# Mutating a nanobody against a NIPSNAP family protein

The target is a NIPSNAP family protein from Phenylobacterium sp.

Target sequence: MIYELRIYEPVEGRTEALRDRLLNRAMPMMPDHRIEVVAAFTPTPDDGRVVYLCRFEDEDARAAAWAAFAADPRWKSLREETEVDGPLIKTMASTLMRSALSGADKF

Starting nanobody, numbered sequentially along the chain: EVQLQASGGGFVQPGGSLRLSCAASGYSKNLYLIGWFRQAPGKEREFVSAISLRGGGSTYYADSVKGRFTISRDNSKNTVYLQMNSLRAEDTATYYCAPINANFDADSDLYEKYWGQGTQVTVSS

Predicted starting complex, target first:
């Protein structure tokens, strides 16, 4: 098992649009492409970022899953629709991780 | 840089079979998988299948082709194959093979400039 922590920083003034696109529209498509989202978060105090944790069998499964999602026509259409006035994401960080627990993860 | 060339398309009746080939040349340390994608006329490209070039060669399939298509590779020939069985009219498309890198990011555009020319598959009664 490998985990991926993804952190999106929104373009100024686009926090709500970014979070709505990610949480309510893009994430429902992710299971179709074997992307398991185990949790999603907003920071406290709230600085506009959105954070989510994905889980994959391994790094190859991750790369295949994101390639399949990127090729989904629904995602391409959604990105174009929501970015007519420019991008929503200012920066994105991705960290691949393995469980550090000595047993099964609690997710 | 890796270069990928798809071949083996053709005309086939529904229920028929075809085998596509993806010949690889060159080298990239970041290349994790080779994927097959397809694009029907007037539609966006979609994922079909992928095979890992690492370890035991794990395979991945879109739900629409699972059980009908089989991806494989021959390391001695640097070639990936897509065996397509039980073909249907909705499988009609141009098929492309493309690199899938370690750092692939779904928030980016597809790497269309790296996909080369495709091979046409036409399934018609």
């Amino acid at each position: 098992m490998i985990y991926e922590l993804r952190i999106y920083e929104p373009v100024e003034g686009r926090t709500e649009a970014l979070r709505d696109r990610l949480l309510n529209r893009a994430m429902p498509m992710m299971p179709d492409h074997r992307i398991e989202v185990v949790a999603a978060f907003t920071p406290t105090p709230d600085d506009g970022r959105v954070v989510y944790l994905c889980r994959f069998e391994d790094e190859d499964a991750r790369a295949a899953a994101w390639a399949a999602f990127a090729a989904d026509p629904r995602w391409k259409s959604l990105r174009e629709e929501t970015e007519v006035d420019g991008p929503l994401i200012k920066t994105m960080a991705s960290t691949l991780m393995r469980s550090a627990l000595s047993g099964a993860d609690k997710f | 840089e890796v270069q990928l060339q798809a071949s083996g398309g053709g005309f086939v009746q529904p229920g028929g079979s075809l085998r596509l080939s993806c010949a690889a040349s060159g080298y990239s340390k970041n290349l994790y998988l080779i994927g097959w994608f397809r694009q029907a006329p007037g539609k966006e490209r979609e994922f079909v299948s992928a095979i890992s070039l690492r370890g035991g060669g794990s395979t991945y399939y879109a739900d629409s082709v699972k059980g009908r298509f089989t991806i494989s590779r021959d390391n001695s020939k640097n070639t990936v194959y897509l065996q397509m069985n039980s073909l249907r009219a909705e499988d009609t498309a141009t098929y492309y093979c493309a690199p899938i890198n370690a750092n692939f990011d779904a928030d980016s555009d597809l790497y269309e400039k790296y996909w080369g020319q495709g091979t046409q598959v036409t399934v018609s009664s």

All structures and outcomes here are computed predictions, not measurements, and real binding may differ.

## Step 1: R54I and F104H

In the binder, Arg54 of CDR2 forms a salt bridge with target Asp60, and Phe104 of CDR3 rests on the target's helical Trp66, Ala67 and Ala70. With isoleucine and histidine in their places, is the variant a tighter or a looser binder than the starting design?

Result: Much looser, by prediction, so the starting design stays. No reliable binding pose emerges. Losing a charge pair or making a nonpolar contact more polar could each hurt, but their effects cannot be separated here.

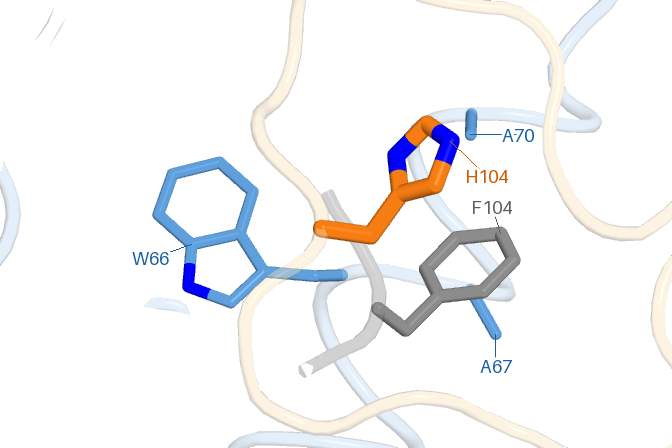
F104H beside target Trp66, Ala67 and Ala70, with the old side chain gray, the new one orange and target residues blue. The close-ups each come from a single predicted structure, whose polar contacts are dashed; only those that persist from model to model count as bonds in the text.

## Step 2: S108D

Binder Ser108, in CDR3, has a backbone hydrogen bond to target Arg79. What is the verdict on changing it to aspartate?

Result: Neutral. Predicted binding is about the same, and serine stays. Asp108 makes no lasting contact with the target, so a nearby arginine does not guarantee a salt bridge.

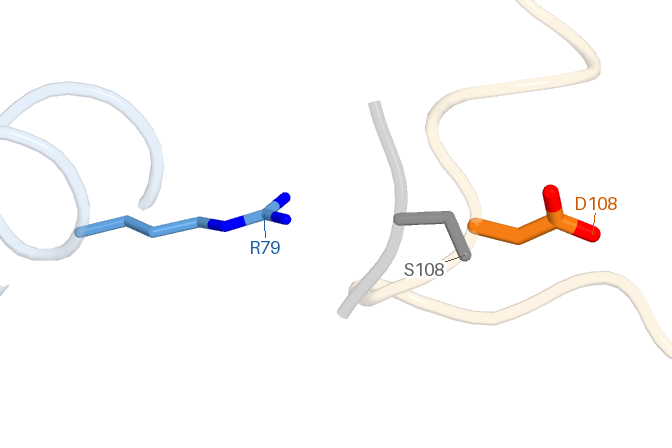
S108D with target Arg79.

## Step 3: D105E

Asp105 in the binder's CDR3 forms a salt bridge with Arg6, on a target strand. Glutamate keeps the charge and adds a methylene group. Where does the variant land relative to the best design so far?

Result: Far below it in the prediction, and it is dropped. The complex cannot be modelled with confidence. Charge alone seems insufficient here, and the longer side chain may fit the loop poorly.

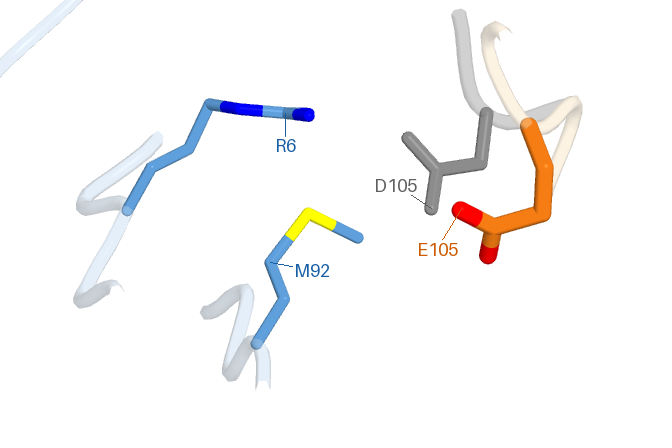
D105E with target Arg6 and Met92.

## Step 4: L33R

The binder's Leu33, in CDR1, lies against target Asp60 and Ala63. Is arginine here a good idea or a bad idea for binding?

Result: A bad idea; expected binding drops sharply, and leucine stays. The variant has no dependable pose. Arginine could in principle pair with target Asp60, but this spot may need a compact nonpolar side chain.

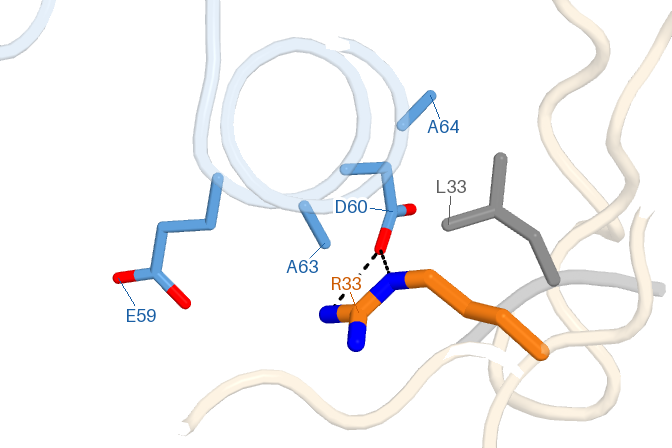
L33R with target Glu59, Asp60, Ala63 and Ala64.

## Step 5: S52I

Ser52 in the binder's CDR2 sits against target Asp60 and hydrogen-bonds to it. Does isoleucine make a tighter or a looser binder than the best design so far?

Result: A far looser one is predicted, and serine stays. The binder's placement becomes uncertain. Isoleucine has no hydroxyl to offer the target's carboxylate, and its bulk probably crowds it.

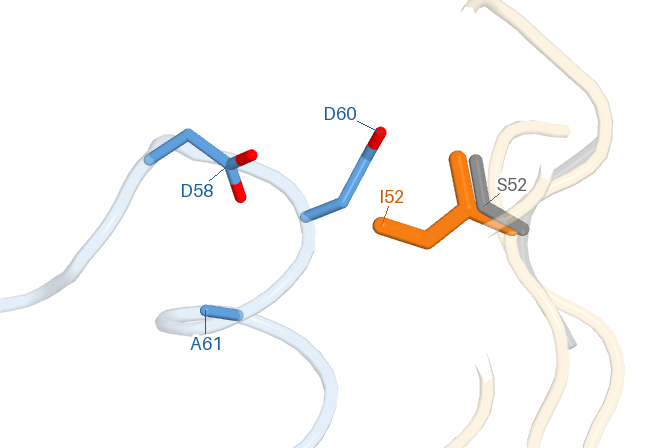
S52I laid onto the earlier design's pose, with target Asp58, Asp60 and Ala61.

## Step 6: D105F and D107Y

Binder Asp105 and Asp107, in CDR3, both form salt bridges with target Arg6. Asp107 also has a hydrogen bond to target Tyr8 and a backbone one to Arg79. What is the verdict on making both aromatic?

Result: Strongly unfavourable, with much weaker predicted binding, so neither is kept. No convincing complex forms. Stripping both acidic partners from target Arg6 is a plausible cause, though each mutation's share is unknown.

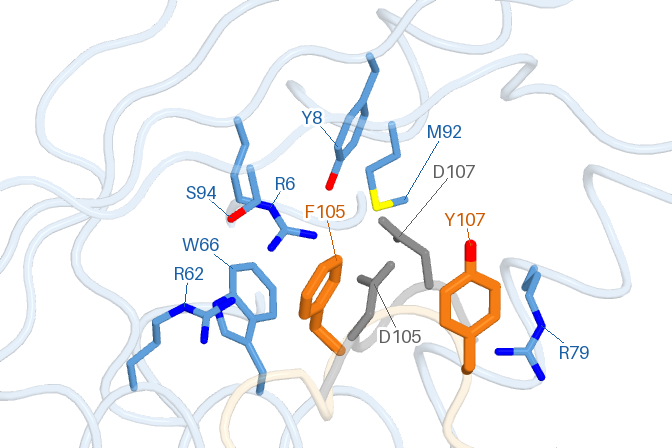
D105F and D107Y with target residues including Arg6, Tyr8, Trp66 and Arg79.

## Step 7: A106P

Ala106 in the binder's CDR3 touches target Trp66 and Ala70 and has a backbone hydrogen bond to Trp75. Where does the proline variant land relative to the best design so far?

Result: Above it in predicted binding, and A106P is carried forward. Pro106 keeps the same contacts, so they do not explain the gain. Its ring restricts the backbone and may hold the loop in a shape that suits the target.

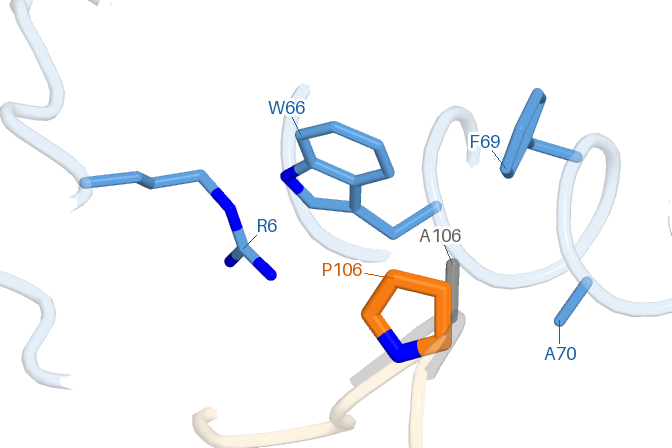
A106P with target Arg6, Trp66, Phe69 and Ala70.

## Step 8: L33K and D109W

Binder Leu33 contacts target Asp60 and Ala63, while Asp109 in CDR3 forms a salt bridge with target Arg79. Are lysine and tryptophan in their places a good idea or a bad idea?

Result: A bad idea; computed binding falls steeply, and both are discarded. There is no trustworthy pose to inspect. Lysine may share arginine's difficulty at position 33, and tryptophan cannot form the salt bridge, so either could be responsible.

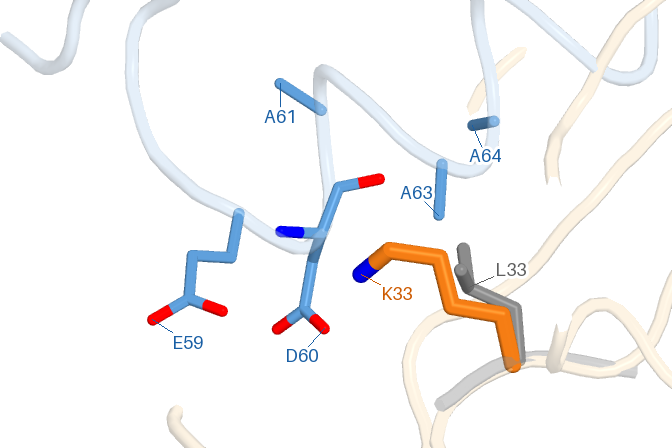
L33K laid onto the earlier design's pose, with target Glu59, Asp60, Ala61, Ala63 and Ala64.

## Step 9: P106L

Binder Pro106 nestles against target Trp66 and Ala70, with a backbone hydrogen bond to Trp75. Is the leucine variant tighter or looser than the best design so far?

Result: Much looser, as modelled, and proline stays. Leu106 retains only the Trp66 contact, and neighbouring binder Asp107 loses its bonds to target Arg6 and Tyr8. A larger residue without proline's constraint seems to disturb this stretch of the loop.

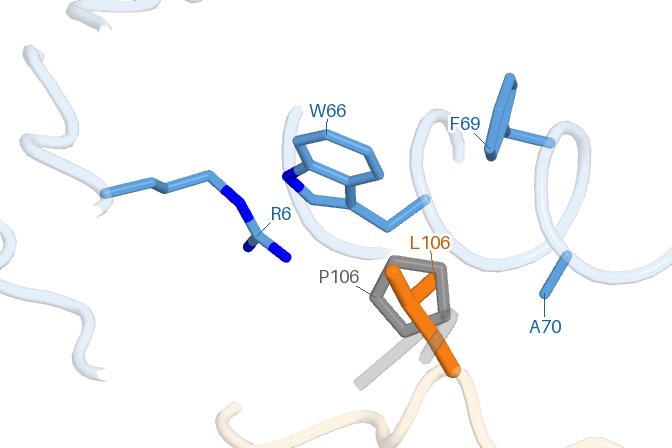
P106L with target Arg6, Trp66, Phe69 and Ala70.

## Step 10: T59V and D107I

Binder Thr59, in CDR2, has no stable target contact. Binder Asp107 bonds with target Arg6, Tyr8 and Arg79 and touches Ile89. What is the verdict on valine at 59 and isoleucine at 107?

Result: Unfavourable, with weaker predicted binding; neither is kept. Val59 likewise makes no stable contact. Ile107 keeps the backbone bond to Arg79 and meets target Tyr8, Trp66, Phe69 and Trp75, while binder Asp105 picks up target Met92. The new packing probably fails to repay the lost polar bonds, although T59V may contribute.

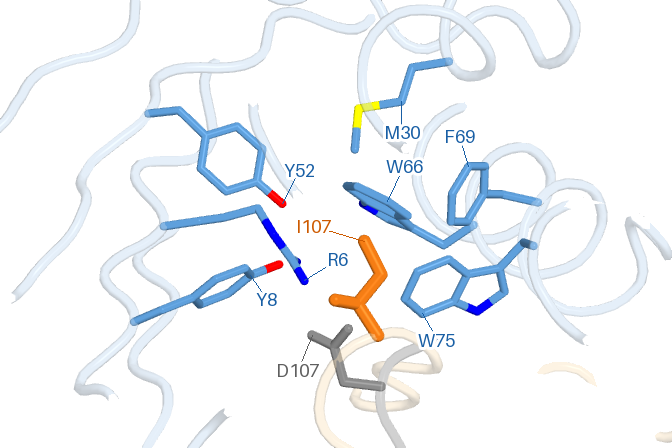
D107I with target residues including Arg6, Tyr8, Trp66, Phe69 and Trp75.

## Step 11: Y32R and E112F

Tyr32 in the binder's CDR1 lies against target Glu59 and Asp60, hydrogen-bonding to the former. Glu112 in CDR3 has no consistent partner on the target. With arginine at 32 and phenylalanine at 112, where does the variant land relative to the best design so far?

Result: Above it, by prediction, and both are carried forward. Arg32 forms salt bridges with both target acids, and Phe112 covers target Ala70 and Ala71. Binder Phe104 also gains a backbone hydrogen bond to target Arg62, while binder Arg54 stops packing against Asp60. Matching charges and burying a nonpolar patch could both help, but neither mutation is tested alone.

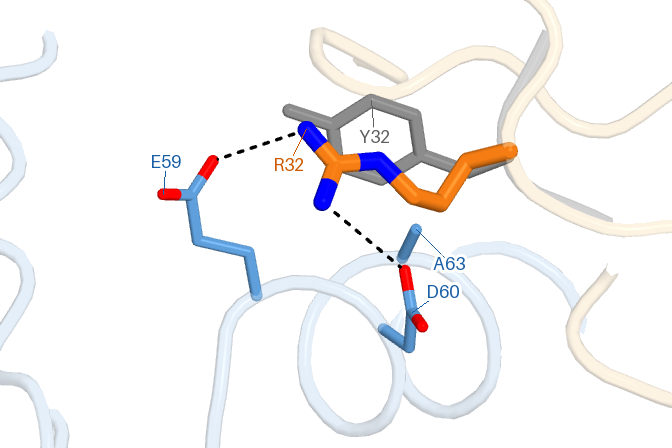
Y32R with target Glu59, Asp60 and Ala63.

## Step 12: A50T

Ala50 in the binder's CDR2 makes no persistent contact with the target. Is threonine here a good idea or a bad idea for binding?

Result: A bad idea; predicted binding drops a long way, and alanine stays. Thr50 only grazes target Ala64, which does not explain so large a loss. Its branched side chain may displace neighbouring binder residues.

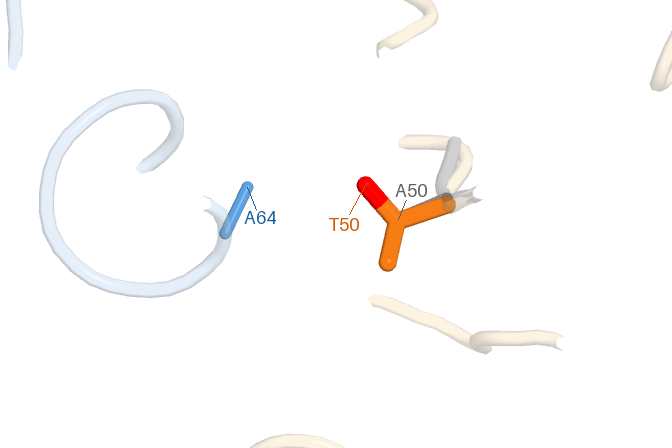
A50T with target Ala64.

## Step 13: L33I

Binder Leu33 now rests against target Asp60. Isoleucine is the same size but branches nearer the backbone. Is this variant tighter or looser than the best design so far?

Result: Looser in the prediction, so leucine stays. Ile33 still touches Asp60, and binder Arg45 gains a backbone hydrogen bond to target Lys76. These contacts do not account for the decline, which suggests that side-chain shape matters at 33.

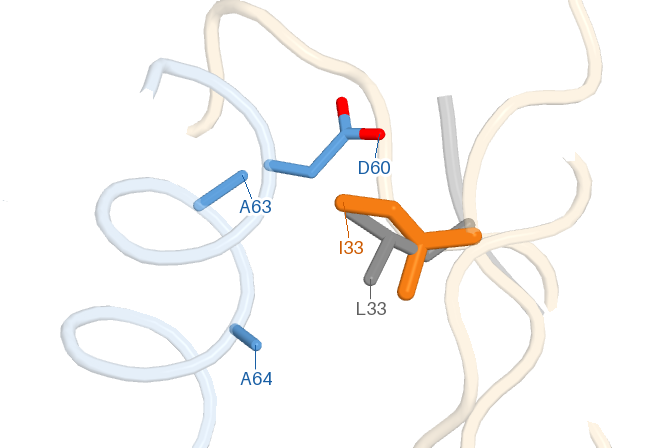
L33I with target Asp60, Ala63 and Ala64.

## Step 14: L33Y and P106E

In the best design so far, binder Leu33 touches target Asp60, and binder Pro106 touches target Arg6 and Trp66. What is the verdict on tyrosine at 33 with glutamate at 106?

Result: Very unfavourable, with far weaker expected binding, and both are dropped. The binder finds no well-defined pose. Both positions have already resisted substitution, so the bulky ring, the charge replacing proline, or both may be at fault.

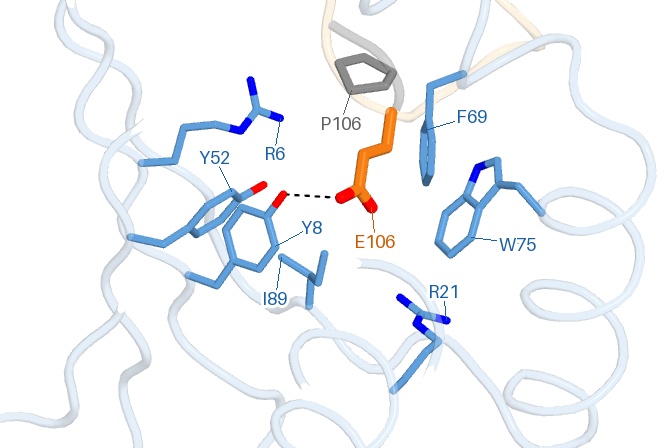
P106E with target residues including Arg6, Tyr8, Phe69 and Trp75.

## Step 15: D107F and F112D

Binder Asp107 bonds with target Arg6, Tyr8 and Arg79, and binder Phe112 covers target Ala70 and Ala71. Where does swapping their side chains land the variant relative to the best design so far?

Result: Below it in computed binding, and the swap is rejected. Phe107 keeps the backbone bond to Arg79 and reaches target Tyr8, Leu22, Ala26, Met30, Trp66, Phe69, Trp75 and Ile89. Asp112 has no steady partner, and contacts shift elsewhere, with binder Phe104 losing its bond to target Arg62. Even extensive new packing apparently cannot offset the combined loss of polar bonds and alanine coverage.

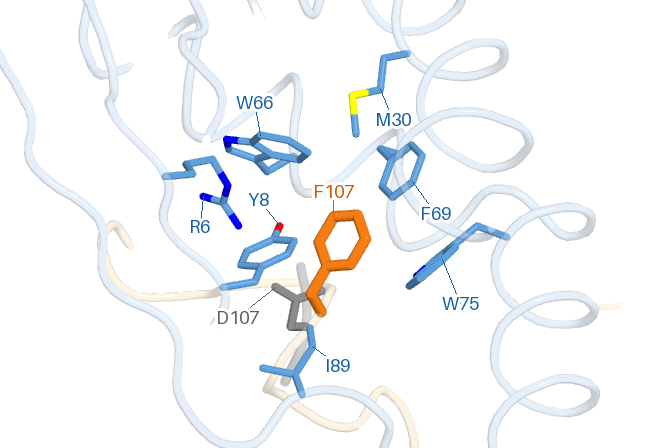
D107F with target Arg6, Tyr8, Met30, Trp66, Phe69, Trp75 and Ile89.

## Step 16: F104V

Binder Phe104 lies on target Trp66, Ala67 and Ala70 and has a backbone hydrogen bond to Arg62. Is the smaller valine a good idea or a bad idea?

Result: A good idea; predicted affinity rises, and F104V is carried forward. Val104 contacts target Ala63, Trp66 and Ala67, without the Arg62 bond. Binder Arg32 gains packing against target Glu59, and binder Leu33 against Ala63 and Ala64. A smaller nonpolar residue may let CDR1 settle closer to the helix.

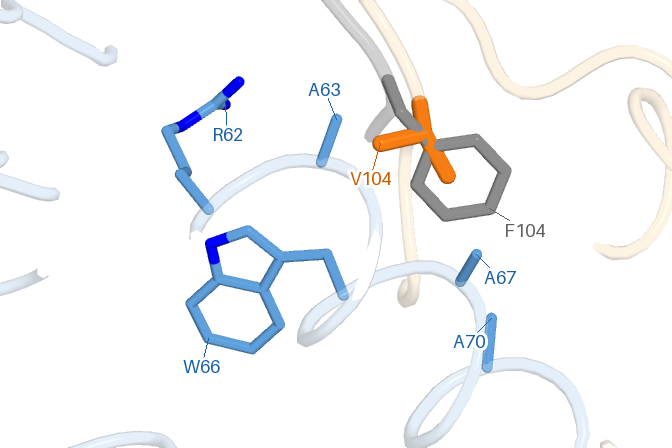
F104V with target Arg62, Ala63, Trp66, Ala67 and Ala70.

## Step 17: S108D

Binder Ser108 now only brushes target Arg79. In this setting, is the aspartate variant tighter or looser than the best design so far?

Result: Neither; predicted affinity roughly matches, and serine stays. Asp108 touches Arg79 just as lightly, which suggests it adds little. Binder Asp105 regains a salt bridge with target Arg6, without evident benefit.

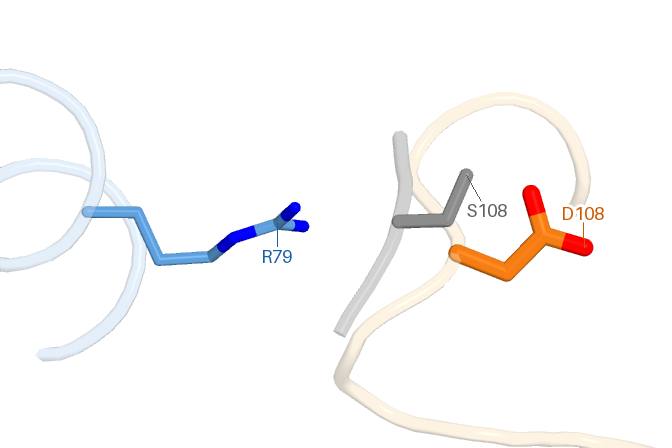
S108D with target Arg79.

## Step 18: S58N and S108D

Ser58 in the binder's CDR2 has no regular target contact, and binder Ser108 skims target Arg79. What is the verdict on asparagine at 58 with aspartate at 108?

Result: Neutral. Modelled binding is essentially unchanged, and neither is kept. Asn58 just reaches target Asp58, and Asp108 just reaches Arg79, probably too loosely to matter. Binder Asp105 pairs with target Arg6 and binder Pro106 leans on target Trp75, with no net gain.

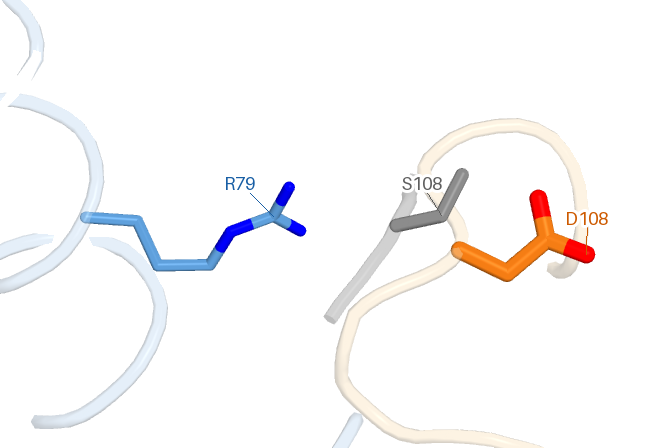
S108D with target Arg79.

## Step 19: I100T and S108R

Ile100 in the binder's CDR3 sits on target Ala63 and Ala67, while binder Ser108 lightly touches target Arg79. With threonine at 100 and arginine at 108, where does the variant land relative to the best design so far?

Result: Far below it in predicted binding, and both are dropped. Thr100 keeps only Ala63, and Arg108 hydrogen-bonds to the backbone of target Met92. Binder Asp105 regains target Arg6, but binder Arg32 loses packing against Glu59 and Asp60, and binder Val104 against Ala63. A smaller, more polar residue at 100 may loosen the grip on the helix, though S108R could share the blame.

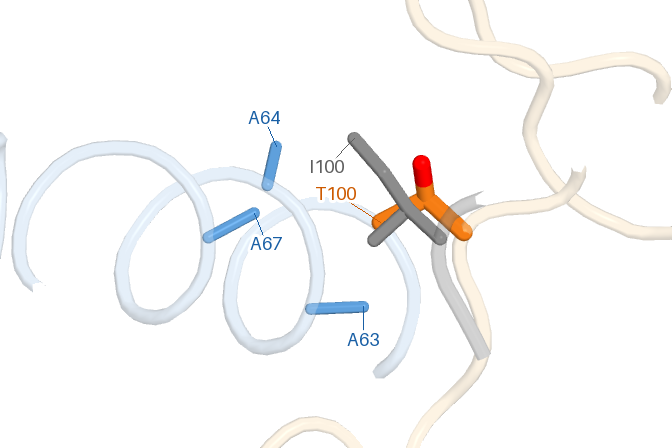
I100T with target Ala63, Ala64 and Ala67.

## The final design

The best design overall carries Y32R, F104V, A106P and E112F. It is predicted to bind far better than the starting nanobody, with a confidently modelled interface.

Final sequence: EVQLQASGGGFVQPGGSLRLSCAASGYSKNLRLIGWFRQAPGKEREFVSAISLRGGGSTYYADSVKGRFTISRDNSKNTVYLQMNSLRAEDTATYYCAPINANVDPDSDLYFKYWGQGTQVTVSS

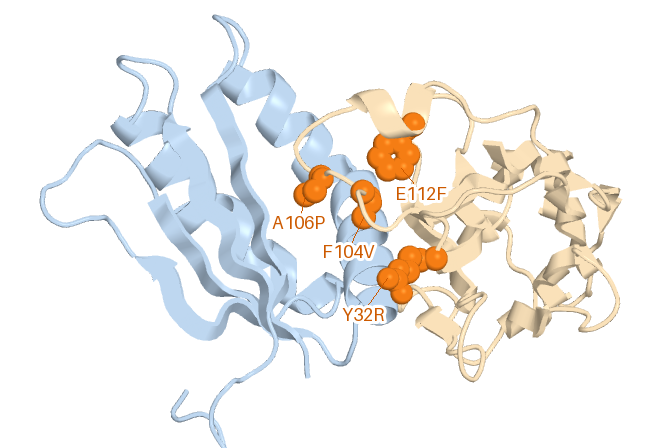
The whole final complex, with the target pale blue, the binder pale orange and side chains that differ from the start as orange spheres.

## What this target wants from a binder

The predictions favour close nonpolar coverage of the target's alanine-rich helix, from Ala63 to Ala71. The binder supplies it with leucine at 33, isoleucine at 100, a compact valine at 104, proline at 106 and phenylalanine at 112. Framework Phe37, Phe47 and Tyr60 also touch the helix but are untested.

Around that patch, they favour matched polar partners. Binder Arg32 faces target Glu59 and Asp60, the small binder Ser52 hydrogen-bonds to Asp60, and binder Asp107 engages target Arg6 and Tyr8. Binder Glu44 and Asp109 pair with target Lys76 and Arg79, though their individual worth is unknown.

Single mutations argue against larger side chains at binder positions 50, 52, 105 and 106, and against replacing Leu33, even with isoleucine. Paired mutations suggest, less firmly, avoiding nonpolar or aromatic residues at 107, a polar one at 100 and an acid at 112. Overall, the predictions favour fitting shape and charge over simply adding contacts.